# Mutating an antibody Fv against a DUF3024 protein

The target was a DUF3024 domain-containing protein from Actinomycetota.

Target sequence: MAVPDPHLRQIVRWCEGRIPERALHQVRVECTVRASHVTIYEVRAPWADGPRRAIAQLRHDGSLWRLYGPDRNARWQPLPDVPPHSTPGPLLDVVGGEPGFW

Starting Fv, numbered sequentially along each chain: VH: QVQLVESGGGVVRPGRSLRLSCAASGFTFSDFDMNWVRQAPGKGLEWVAGILEDGSSKYYRDSVKGRFTISRDDSKNTLYLQMNSLRTEDTAVYYCARDPPYGPYYDDSSDGKPVWGLGTTVTVSS VL: DIVMTQSPLSLSVTPGEPASISCRSSQSLSKSDNINLLDWYLQKPGHSPQLLIYLASDRASGVPDRFSGSGSGTEYTLKISRVEAEDVGVYYCMQMGKDSDTFGQGTKLEIK

Predicted structure:
């Protein structure tokens, strides 16, 4: 199942806008898509020493997006206080707007 | 060995121009972002300009914007700083500095650290 | 340009004692709780600057555990738990939170 193309472009643009170009040698925010899931990663220097750190996942059920966070066992759990939305913007605002999120 | 060697400094009067060069060796120059950093006599470090590995993304401190131009020639492994309309407050030692490697392109002996040159002196005085 | 303000500008420390240097930015350097775009450098006498800390709290390769960084938003701290003679030099914070980089004024650390 594919995600809506305009929504995927919005998520990608959000990821690309997180880190100033001047700081990309230290850290990046990237995302990958698999079926109806878009996972957001933090990638840190030094690049050889560590895997990408998953920080959030957006899942599309055919009509609505829902925000998931990893638990301590690296399993995705829906965030109970964040309602689903028809577009990813409000969920991306939660990821980027709360200092404690990641 | 990773090395950066600056040249082109000198003594000039205000309003004149100088072009600094930084010869790079010991690494794949085209893979790295590069910077100019200066230090006035008895003062702290001051970032001047940066250029990304793509050669077209260029950044400047406000006080030099419009007067200085950073550029690179990857075929010559050389970074440049064209300094126009020089002022007395531009007097400093100018260092060439390489940012750490981008991941996943980490593959040199710098151990992921920035590399700095020894500097070239620019004096702007009447 | 973001203004970076360090304090103190000079510090005299007995070997083995702790030291603390603060840095304040005119704008937040935080992109998340874990991404704060601030470096700490040490310039030893007669040497080029060397990176100590990046992303506010991550030690660069080969930097001893006695160096630690912390902070978020507009306020950042470098701590040295036990100062050694080799730690003498000028410490700079540097921000990369915008298109331009900016150094603080520097803090000269000396041994008593």
């Amino acid at each position: 199942m594919a995600v809506p193309d305009p929504h995927l472009r919005q998520i990608v643009r959000w990821c690309e806008g997180r880190i100033p170009e001047r700081a990309l040698h230290q850290v990046r925010v990237e995302c990958t898509v698999r079926a109806s899931h878009v996972t957001i990663y933090e990638v840190r220097a030094p690049w050889a020493d560590g895997p990408r750190r998953a920080i959030a996942q957006l899942r599309h059920d055919g009509s609505l997006w829902r925000l998931y966070g990893p638990d301590r066992n690296a399993r995705w759990q829906p965030l109970p206080d964040v309602p689903p939305h028809s577009t990813p913007g409000p969920l991306l605002d939660v990821v980027g707007g709360e200092p404690g999120f990641w | 060995q990773v090395q950066l060697v600056e040249s082109g400094g000198g003594v000039v009067r205000p309003g004149r121009s100088l072009r600094l060069s930084c010869a790079a060796s010991g690494f794949t120059f085209s893979d790295f972002d590069m910077n100019w950093v200066r230090q006035a006599p008895g003062k702290g470090l001051e970032w001047v300009a940066g250029i990304l590995e793509d050669g077209s993304s260029k950044y400047y401190r406000d006080s030099v914007k419009g007067r200085f131009t950073i550029s690179r020639d990857d075929s010559k492994n050389t970074l440049y700083l064209q300094m126009n309309s020089l002022r007395t407050e531009d007097t400093a030692v100018y260092y060439c500095a390489r940012d750490p490697p981008y991941g996943p392109y980490y593959d040199d002996s710098s151990d992921g650290k920035p590399v700095w040159g020894l500097g070239t002196t620019v004096t702007v005085s009447s | 340009d973001i203004v970076m303000t360090q304090s103190p500008l000079s510090l005299s420390v007995t070997p083995g004692e702790p030291a603390s240097i603060s840095c304040r930015s005119s704008q937040s350097l935080s992109k998340s709780d874990n991404i704060n775009l601030l470096d700490w450098y040490l310039q030893k006498p007669g040497h080029s600057p060397q990176l100590l800390i990046y992303l506010a709290s991550d030690r660069a390769s080969g930097v001893p555990d006695r160096f630690s960084g912390s902070g978020s938003g507009t306020e950042y701290t470098l701590k040295i738990s036990r100062v050694e003679a080799e730690d003498v030099g000028v410490y700079y914070c540097m921000q990369m939170g915008k298109d331009s980089d900016t150094f603080g004024q520097g803090t000269k650390l000396e041994i008593k």

All structures and binding effects described here were computational predictions, and none was measured in a laboratory.

## Around the target's Ile19 to Arg28 stretch

The first step paired heavy-chain Gly103Ala with light-chain Asp39Glu, and of the start and this variant, the start was the better predicted binder. Asp39 had hydrogen-bonded to target Gln26, while Gly103 only grazed target Arg28 and Trp47. Glutamate may have been too long for that bond, but the variant could not be placed reliably, leaving the cause open.

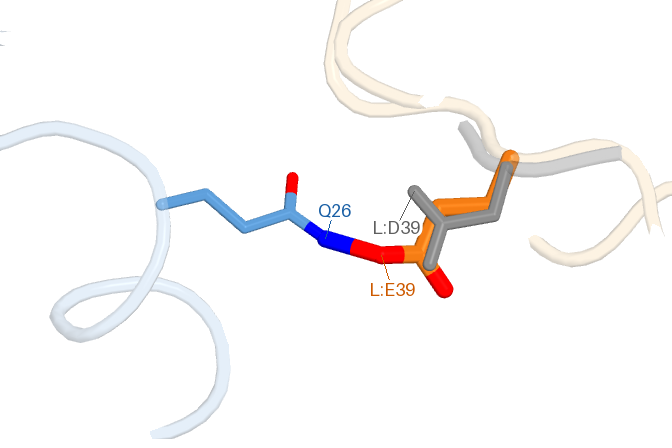
Light-chain Asp39Glu beside target Gln26, with the old side chain gray, the new one orange and the target blue. Throughout, dashed lines are the polar contacts of just the one model drawn; only those that persist from model to model count as bonds in the text.

With heavy-chain Leu52Lys/light-chain Lys31Leu, modelled engagement intensified, and the variant became the incumbent, the design on which further mutations were made. Leu31 lay against target Ile19 and Pro20 as lysine had, plausibly suiting that nonpolar patch better. Lys52 only brushed target Glu21, where leucine had packed, so no salt bridge there explained the gain.

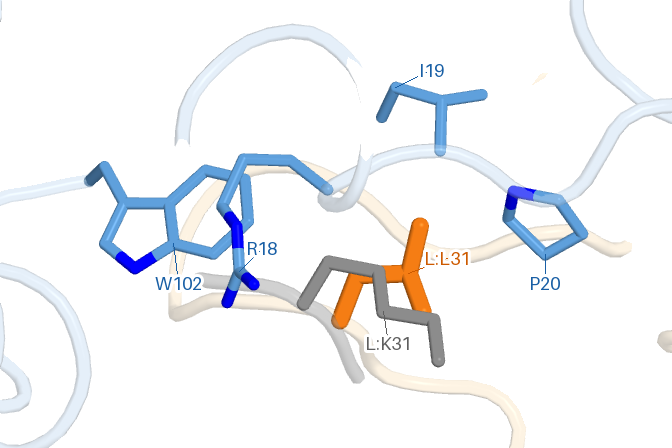
Light-chain Lys31Leu with target Arg18, Ile19, Pro20 and Trp102.

Heavy-chain Gly103Tyr/light-chain Leu31Gly, in CDR-H3 and CDR-L1, weakened predicted binding. Tyr103 gained packing on target Arg28, Val43 and Trp47 and a backbone hydrogen bond to Arg28, but Gly31 let go of target Ile19 and Pro20. That loss, with shifts in neighboring CDR-L1 contacts, may have outweighed the gains.

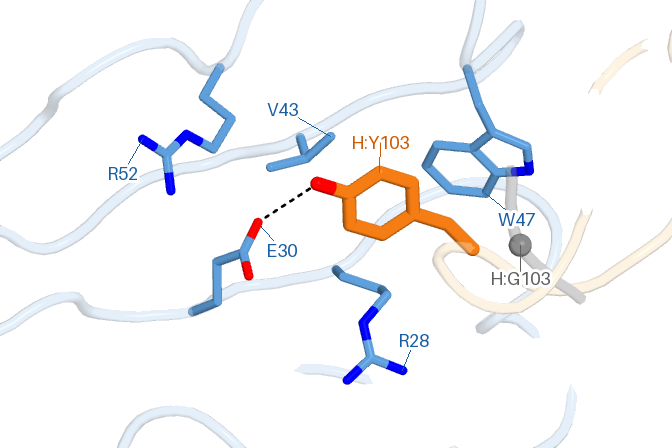
Heavy-chain Gly103Tyr with target Arg28, Val43 and Trp47.

Consider heavy-chain Tyr102Ser/Pro104Gly, which tended to leave predicted binding alone, so the incumbent stayed. Tyr102 had rested on target Leu24 and Arg28, with a backbone hydrogen bond to the latter, and Pro104 on target Trp47. Both replacements made only glancing contact, suggesting that the original side chains contributed little.

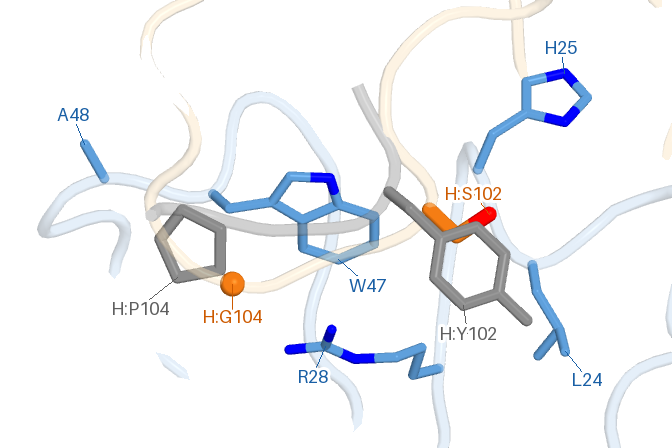
Heavy-chain Tyr102Ser/Pro104Gly with target Leu24, His25, Arg28 and Trp47.

## The light chain facing target Ala23 and Gln26

For light-chain Asn34Asp/Leu37Trp, computed affinity fell far below the incumbent's. Asn34 had touched target Arg53 and Trp102 and bonded through its backbone to Arg44, while Leu37 had fitted against target Pro20 and Ala23. No dependable complex emerged. Tryptophan may have overfilled that space, though the new negative charge could also have mattered.

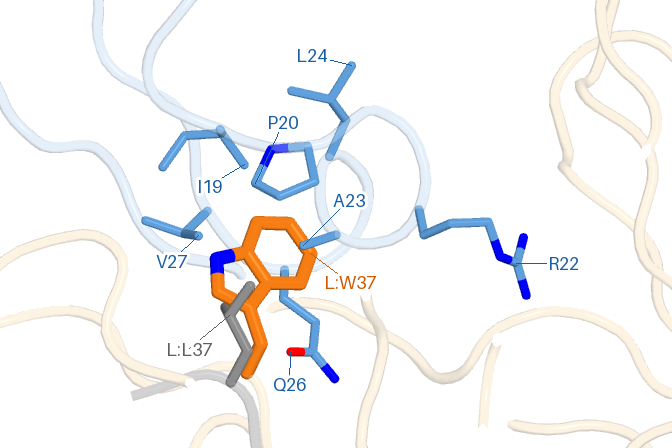
Light-chain Leu37Trp, overlaid on the earlier pose, with target Pro20, Ala23 and Val27.

Heavy-chain Asn35Met/light-chain Tyr54Asp greatly weakened predicted binding and left the binding mode uncertain. Asn35 had hydrogen-bonded to target Arg22, and Tyr54 had covered target Gln26 and Ala45 while bonding to the Ala45 backbone. Methionine is a poor hydrogen-bond partner and aspartate lacks tyrosine's ring and reach, so either could have been responsible.

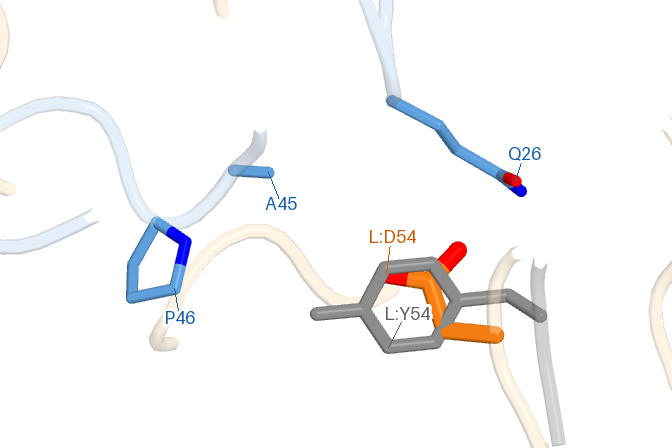
Light-chain Tyr54Asp with target Gln26, Ala45 and Pro46.

## CDR-H3, CDR-L1 and their neighbors

Between the incumbent and heavy-chain Asp99Pro/light-chain Leu31Tyr, the incumbent was expected to bind better. Pro99 kept aspartate's contact with target His25, but Tyr31 held target Pro20 without Ile19. Heavy-chain hydrogen bonds to target Arg22, Arg28 and Trp47 also disappeared, perhaps because proline reshaped the base of CDR-H3.

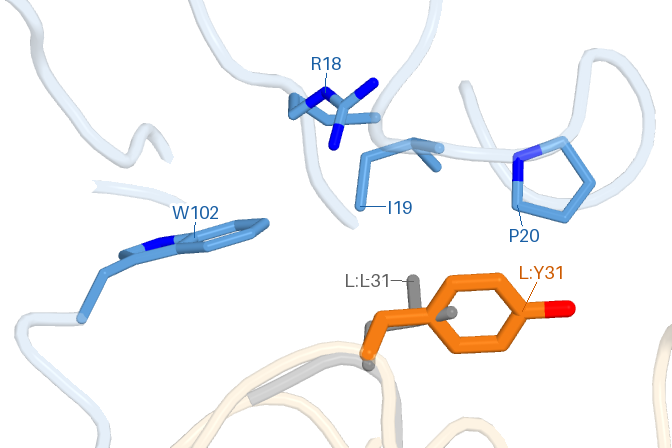
Light-chain Leu31Tyr with target Arg18, Ile19, Pro20 and Trp102.

With heavy-chain Pro104Leu/light-chain Ser32Trp, modelled engagement faded sharply. Leu104 lost proline's contact with target Trp47. Trp32 left serine's partner, target Trp102, for a patch including Trp14, Arg18 and Val29. Heavy-chain Pro101 and Tyr102 meanwhile lost their backbone hydrogen bonds, suggesting that the new packing came with a poorer overall fit.

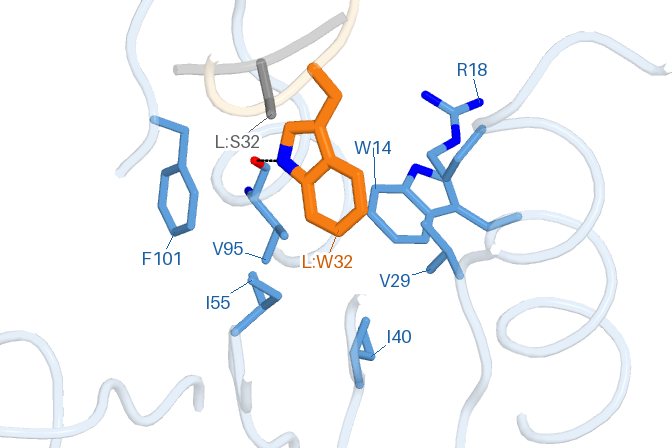
Light-chain Ser32Trp with target Trp14, Arg18, Val29, Ile55 and Val95.

Heavy-chain Pro101Asn/light-chain Tyr54His, in CDR-H3 and the framework, severely weakened predicted binding. Pro101 had made a backbone hydrogen bond to target Trp47, and Tyr54 had held target Gln26 and Ala45. The variant had no trustworthy placement, so a looser loop and histidine's shorter reach were only possible explanations.

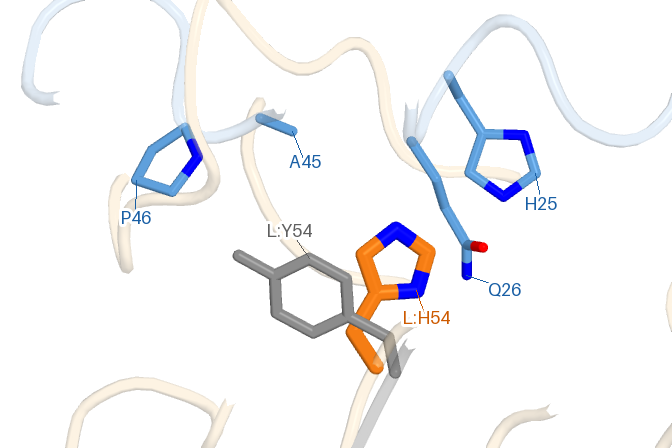
Light-chain Tyr54His, overlaid on the earlier pose, with target Gln26 and Ala45.

Next came heavy-chain Ser57His/light-chain Asn34Ile, which tended to worsen predicted binding. His57 lost serine's faint touch on target Glu21. Ile34 preserved the backbone bond to target Arg44 and the packing on Arg53, but no longer met Trp102, possibly the more important loss.

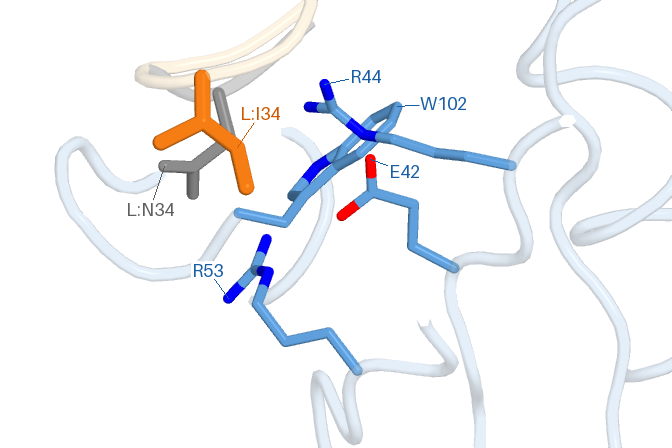
Light-chain Asn34Ile with target Glu42, Arg44, Arg53 and Trp102.

For heavy-chain Pro100Val/light-chain Leu37Thr, computed affinity diminished. Val100 only skimmed target His25, where proline had packed, and Thr37 lost target Pro20 and scarcely reached Ala23. A small polar residue seemed unable to fill leucine's place, although this step did not separate the mutations.

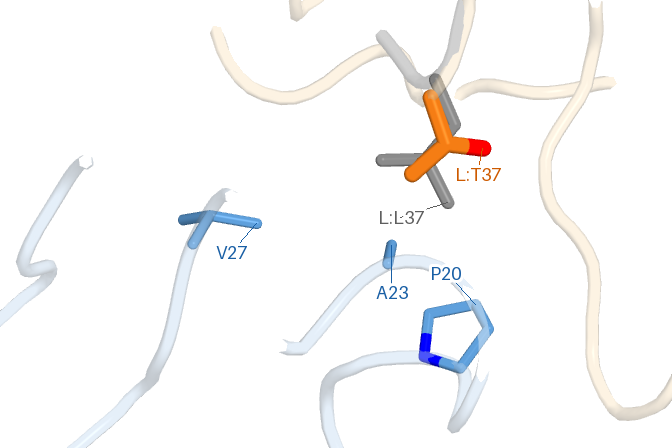
Light-chain Leu37Thr with target Pro20, Ala23 and Val27.

Heavy-chain Pro100Asn with light-chain Ile35Trp/Tyr54Thr greatly weakened predicted binding. Ile35 had nestled among target Val27, Glu42 and Trp102, where tryptophan might not fit. The mutations also removed the rings resting on target His25, Gln26 and Ala45. Without a reliable structure, no single cause could be identified.

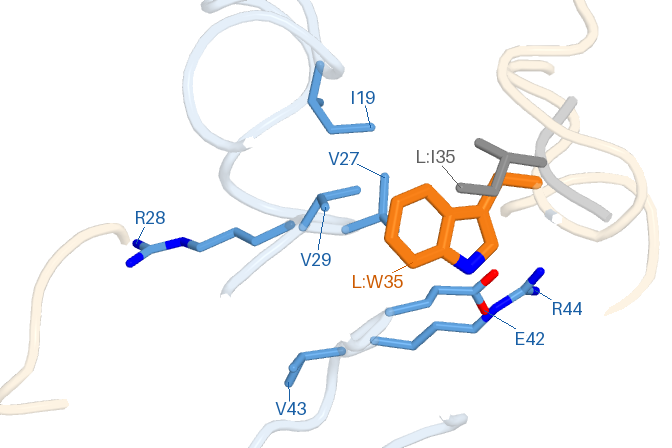
Light-chain Ile35Trp, overlaid on the earlier pose, with target Ile19, Val27 and Glu42.

Against heavy-chain Pro101Phe with light-chain Leu31Arg/Asp33Asn, the incumbent remained the better predicted binder. Phe101 traded the backbone bond to target Trp47 for packing on His25, Gln26 and Ala45. Arg31 kept target Ile19 but left Pro20 to bond with Arg18. Asn33 retained target Pro99 but lost hydrogen bonds to the Gly100 and Trp102 backbones. The new contacts apparently did not compensate.

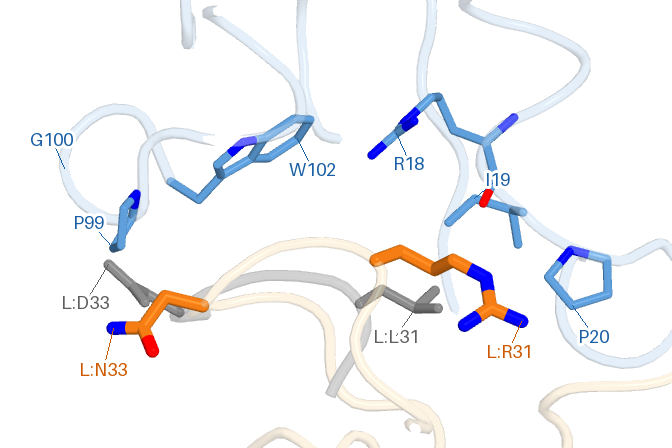
Light-chain Leu31Arg/Asp33Asn with target Arg18, Ile19, Pro99, Gly100 and Trp102.

## Target Glu21, Arg22 and the surrounding loops

With heavy-chain Tyr59Arg/Gly103Lys and light-chain Leu31Met, modelled engagement intensified, giving a new incumbent. Met31 preserved packing on target Ile19 and Pro20, and Lys103, like glycine, hardly touched the target. Arg59 lost tyrosine's hydrogen bond to target Glu21 and put positive charge beside target Arg22, which lost its bond to heavy-chain Asn35. However, heavy-chain Lys52 gained a salt bridge with Glu21. That may have helped, but the contacts did not clearly explain the improvement.

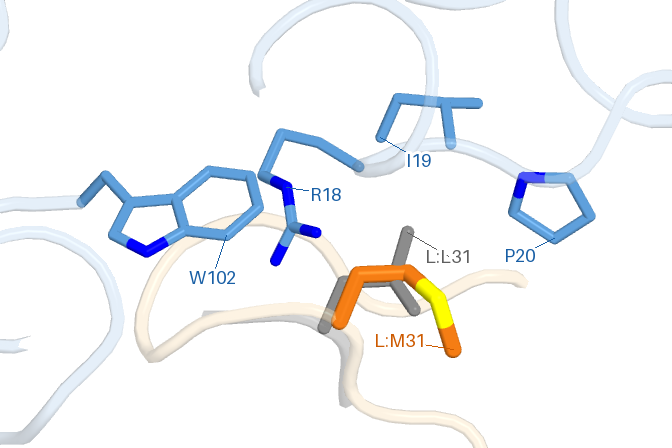
Light-chain Leu31Met with target Arg18, Ile19, Pro20 and Trp102.

Heavy-chain Pro101Phe/light-chain Ser32Phe, a pair of aromatic substitutions, sharply weakened predicted binding. Phe101 lost the backbone bond to target Trp47. Phe32 packed against target Arg18, Gly96 and Trp102 but gave up serine's hydrogen bond to the Trp102 backbone, and light-chain Asp33 lost its own bond there. Bulk seemed a poor substitute for these polar contacts.

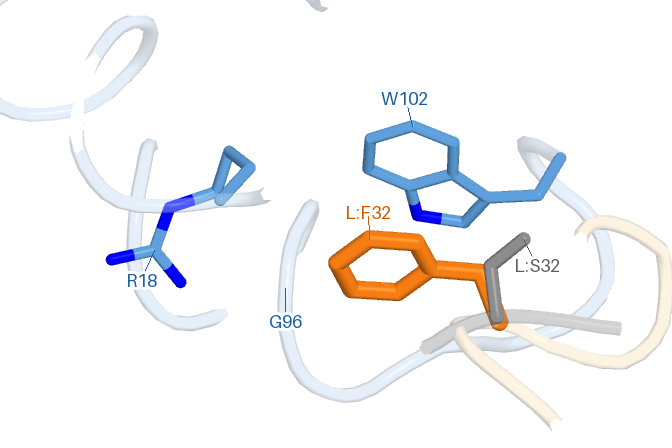
Light-chain Ser32Phe with target Arg18, Gly96 and Trp102.

Consider heavy-chain Pro100His/light-chain Leu37Trp, which made predicted binding far worse. The original residues had packed on target His25 and on Pro20 and Ala23, respectively, and the variant found no convincing orientation. This echoed the earlier Trp37 variant and was consistent with crowding, though neither step tested tryptophan alone.

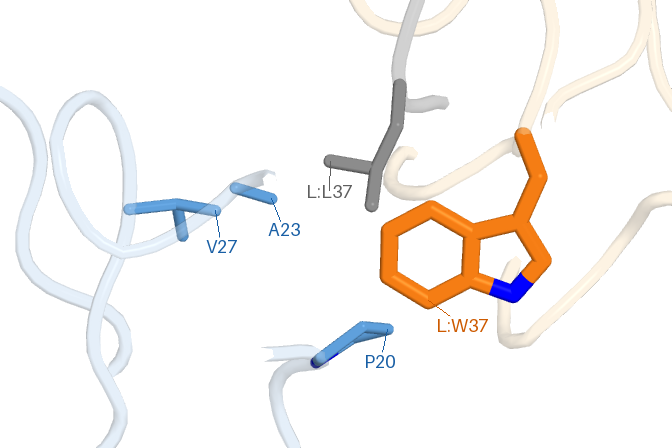
Light-chain Leu37Trp with target Pro20, Ala23 and Val27.

For heavy-chain Arg59Tyr/light-chain Met96Ile, computed affinity improved, and the variant became the incumbent. Restoring Tyr59 removed the like charge beside target Arg22 and recovered the hydrogen bond to Glu21. Ile96 kept methionine's contact with Arg22 and exchanged target Gln26 for Ala23. On the heavy chain, Asn35 bonded to Arg22 again, Trp47 packed against it, and Ser57 bonded to Glu21. This network apparently outweighed the salt bridges lost by heavy-chain Lys52 and Asp99.

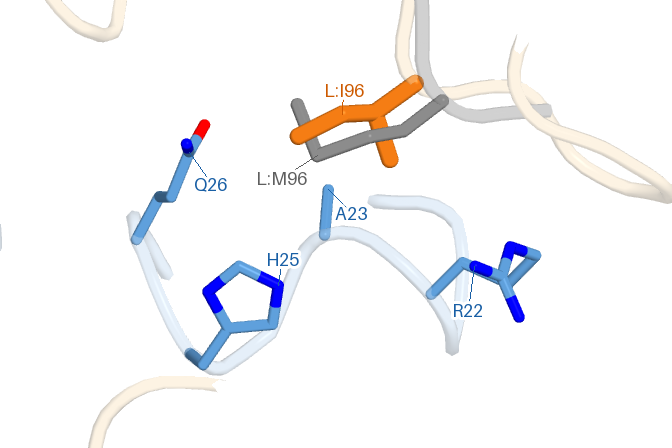
Light-chain Met96Ile with target Arg22, Ala23, His25 and Gln26.

Heavy-chain Pro101Leu/light-chain Gly97Glu greatly weakened predicted binding. Leu101 lost the backbone bond to target Trp47 and only grazed His25. Gly97 had brushed target Pro20 and Arg22, yet Glu97 formed no salt bridge and merely skimmed Pro20. Heavy-chain Asn35 and Trp47 also released Arg22, suggesting a wider disturbance that gains elsewhere could not offset.

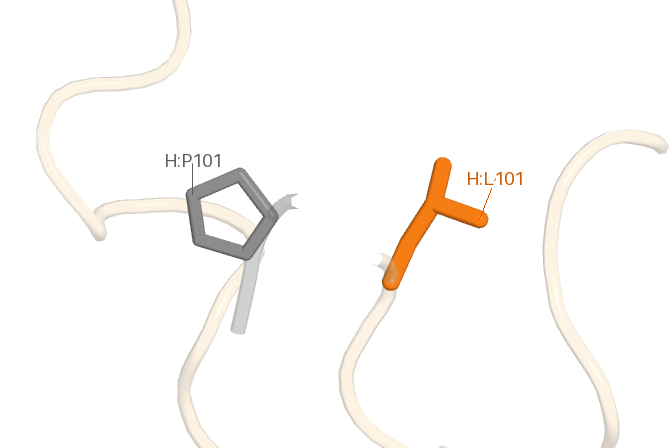
Heavy-chain Pro101Leu, with no target residue near enough to draw.

## The whole interface

The best design came from the Arg59Tyr/Met96Ile step. It differed from the start by heavy-chain Leu52Lys/Gly103Lys and light-chain Lys31Met/Met96Ile, and was predicted to bind far better, with a confidently modelled interface.

Final sequences: VH: QVQLVESGGGVVRPGRSLRLSCAASGFTFSDFDMNWVRQAPGKGLEWVAGIKEDGSSKYYRDSVKGRFTISRDDSKNTLYLQMNSLRTEDTAVYYCARDPPYKPYYDDSSDGKPVWGLGTTVTVSS VL: DIVMTQSPLSLSVTPGEPASISCRSSQSLSMSDNINLLDWYLQKPGHSPQLLIYLASDRASGVPDRFSGSGSGTEYTLKISRVEAEDVGVYYCMQIGKDSDTFGQGTKLEIK

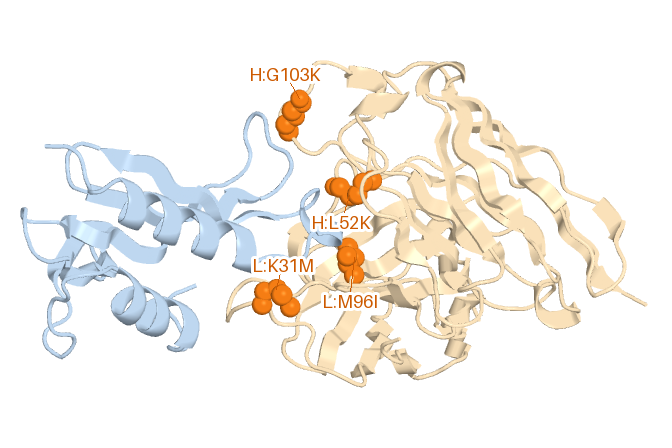
The final complex, with the target pale blue, the binder pale orange and side chains differing from the start as orange spheres.

The predictions favored medium-sized nonpolar side chains at light-chain positions 31, 35, 37 and 96, covering target Ile19, Pro20, Ala23 and Val27. Around target Glu21 and Arg22, they favored hydrogen-bonding partners in heavy-chain Asn35, Ser57 and Tyr59. The best design also kept light-chain aspartates at 101, 58 and 39, paired with target Arg22, Arg44 and Gln26, respectively.

Elsewhere, the favored designs held target Trp102 with small polar light-chain residues at 32 to 34, target Gln26 and Ala45 with light-chain Tyr54, and target His25 and Trp47 with heavy-chain Pro100 and Pro101. Heavy-chain positions 102 and 104 tolerated smaller residues.

Because mutations always came in groups, each preference remained an inference. Still, the predictions consistently disfavored variants that replaced light-chain Tyr54 or heavy-chain Pro100 or Pro101, or put large aromatics at light-chain 32, 35 or 37, even when the added bulk found new contacts.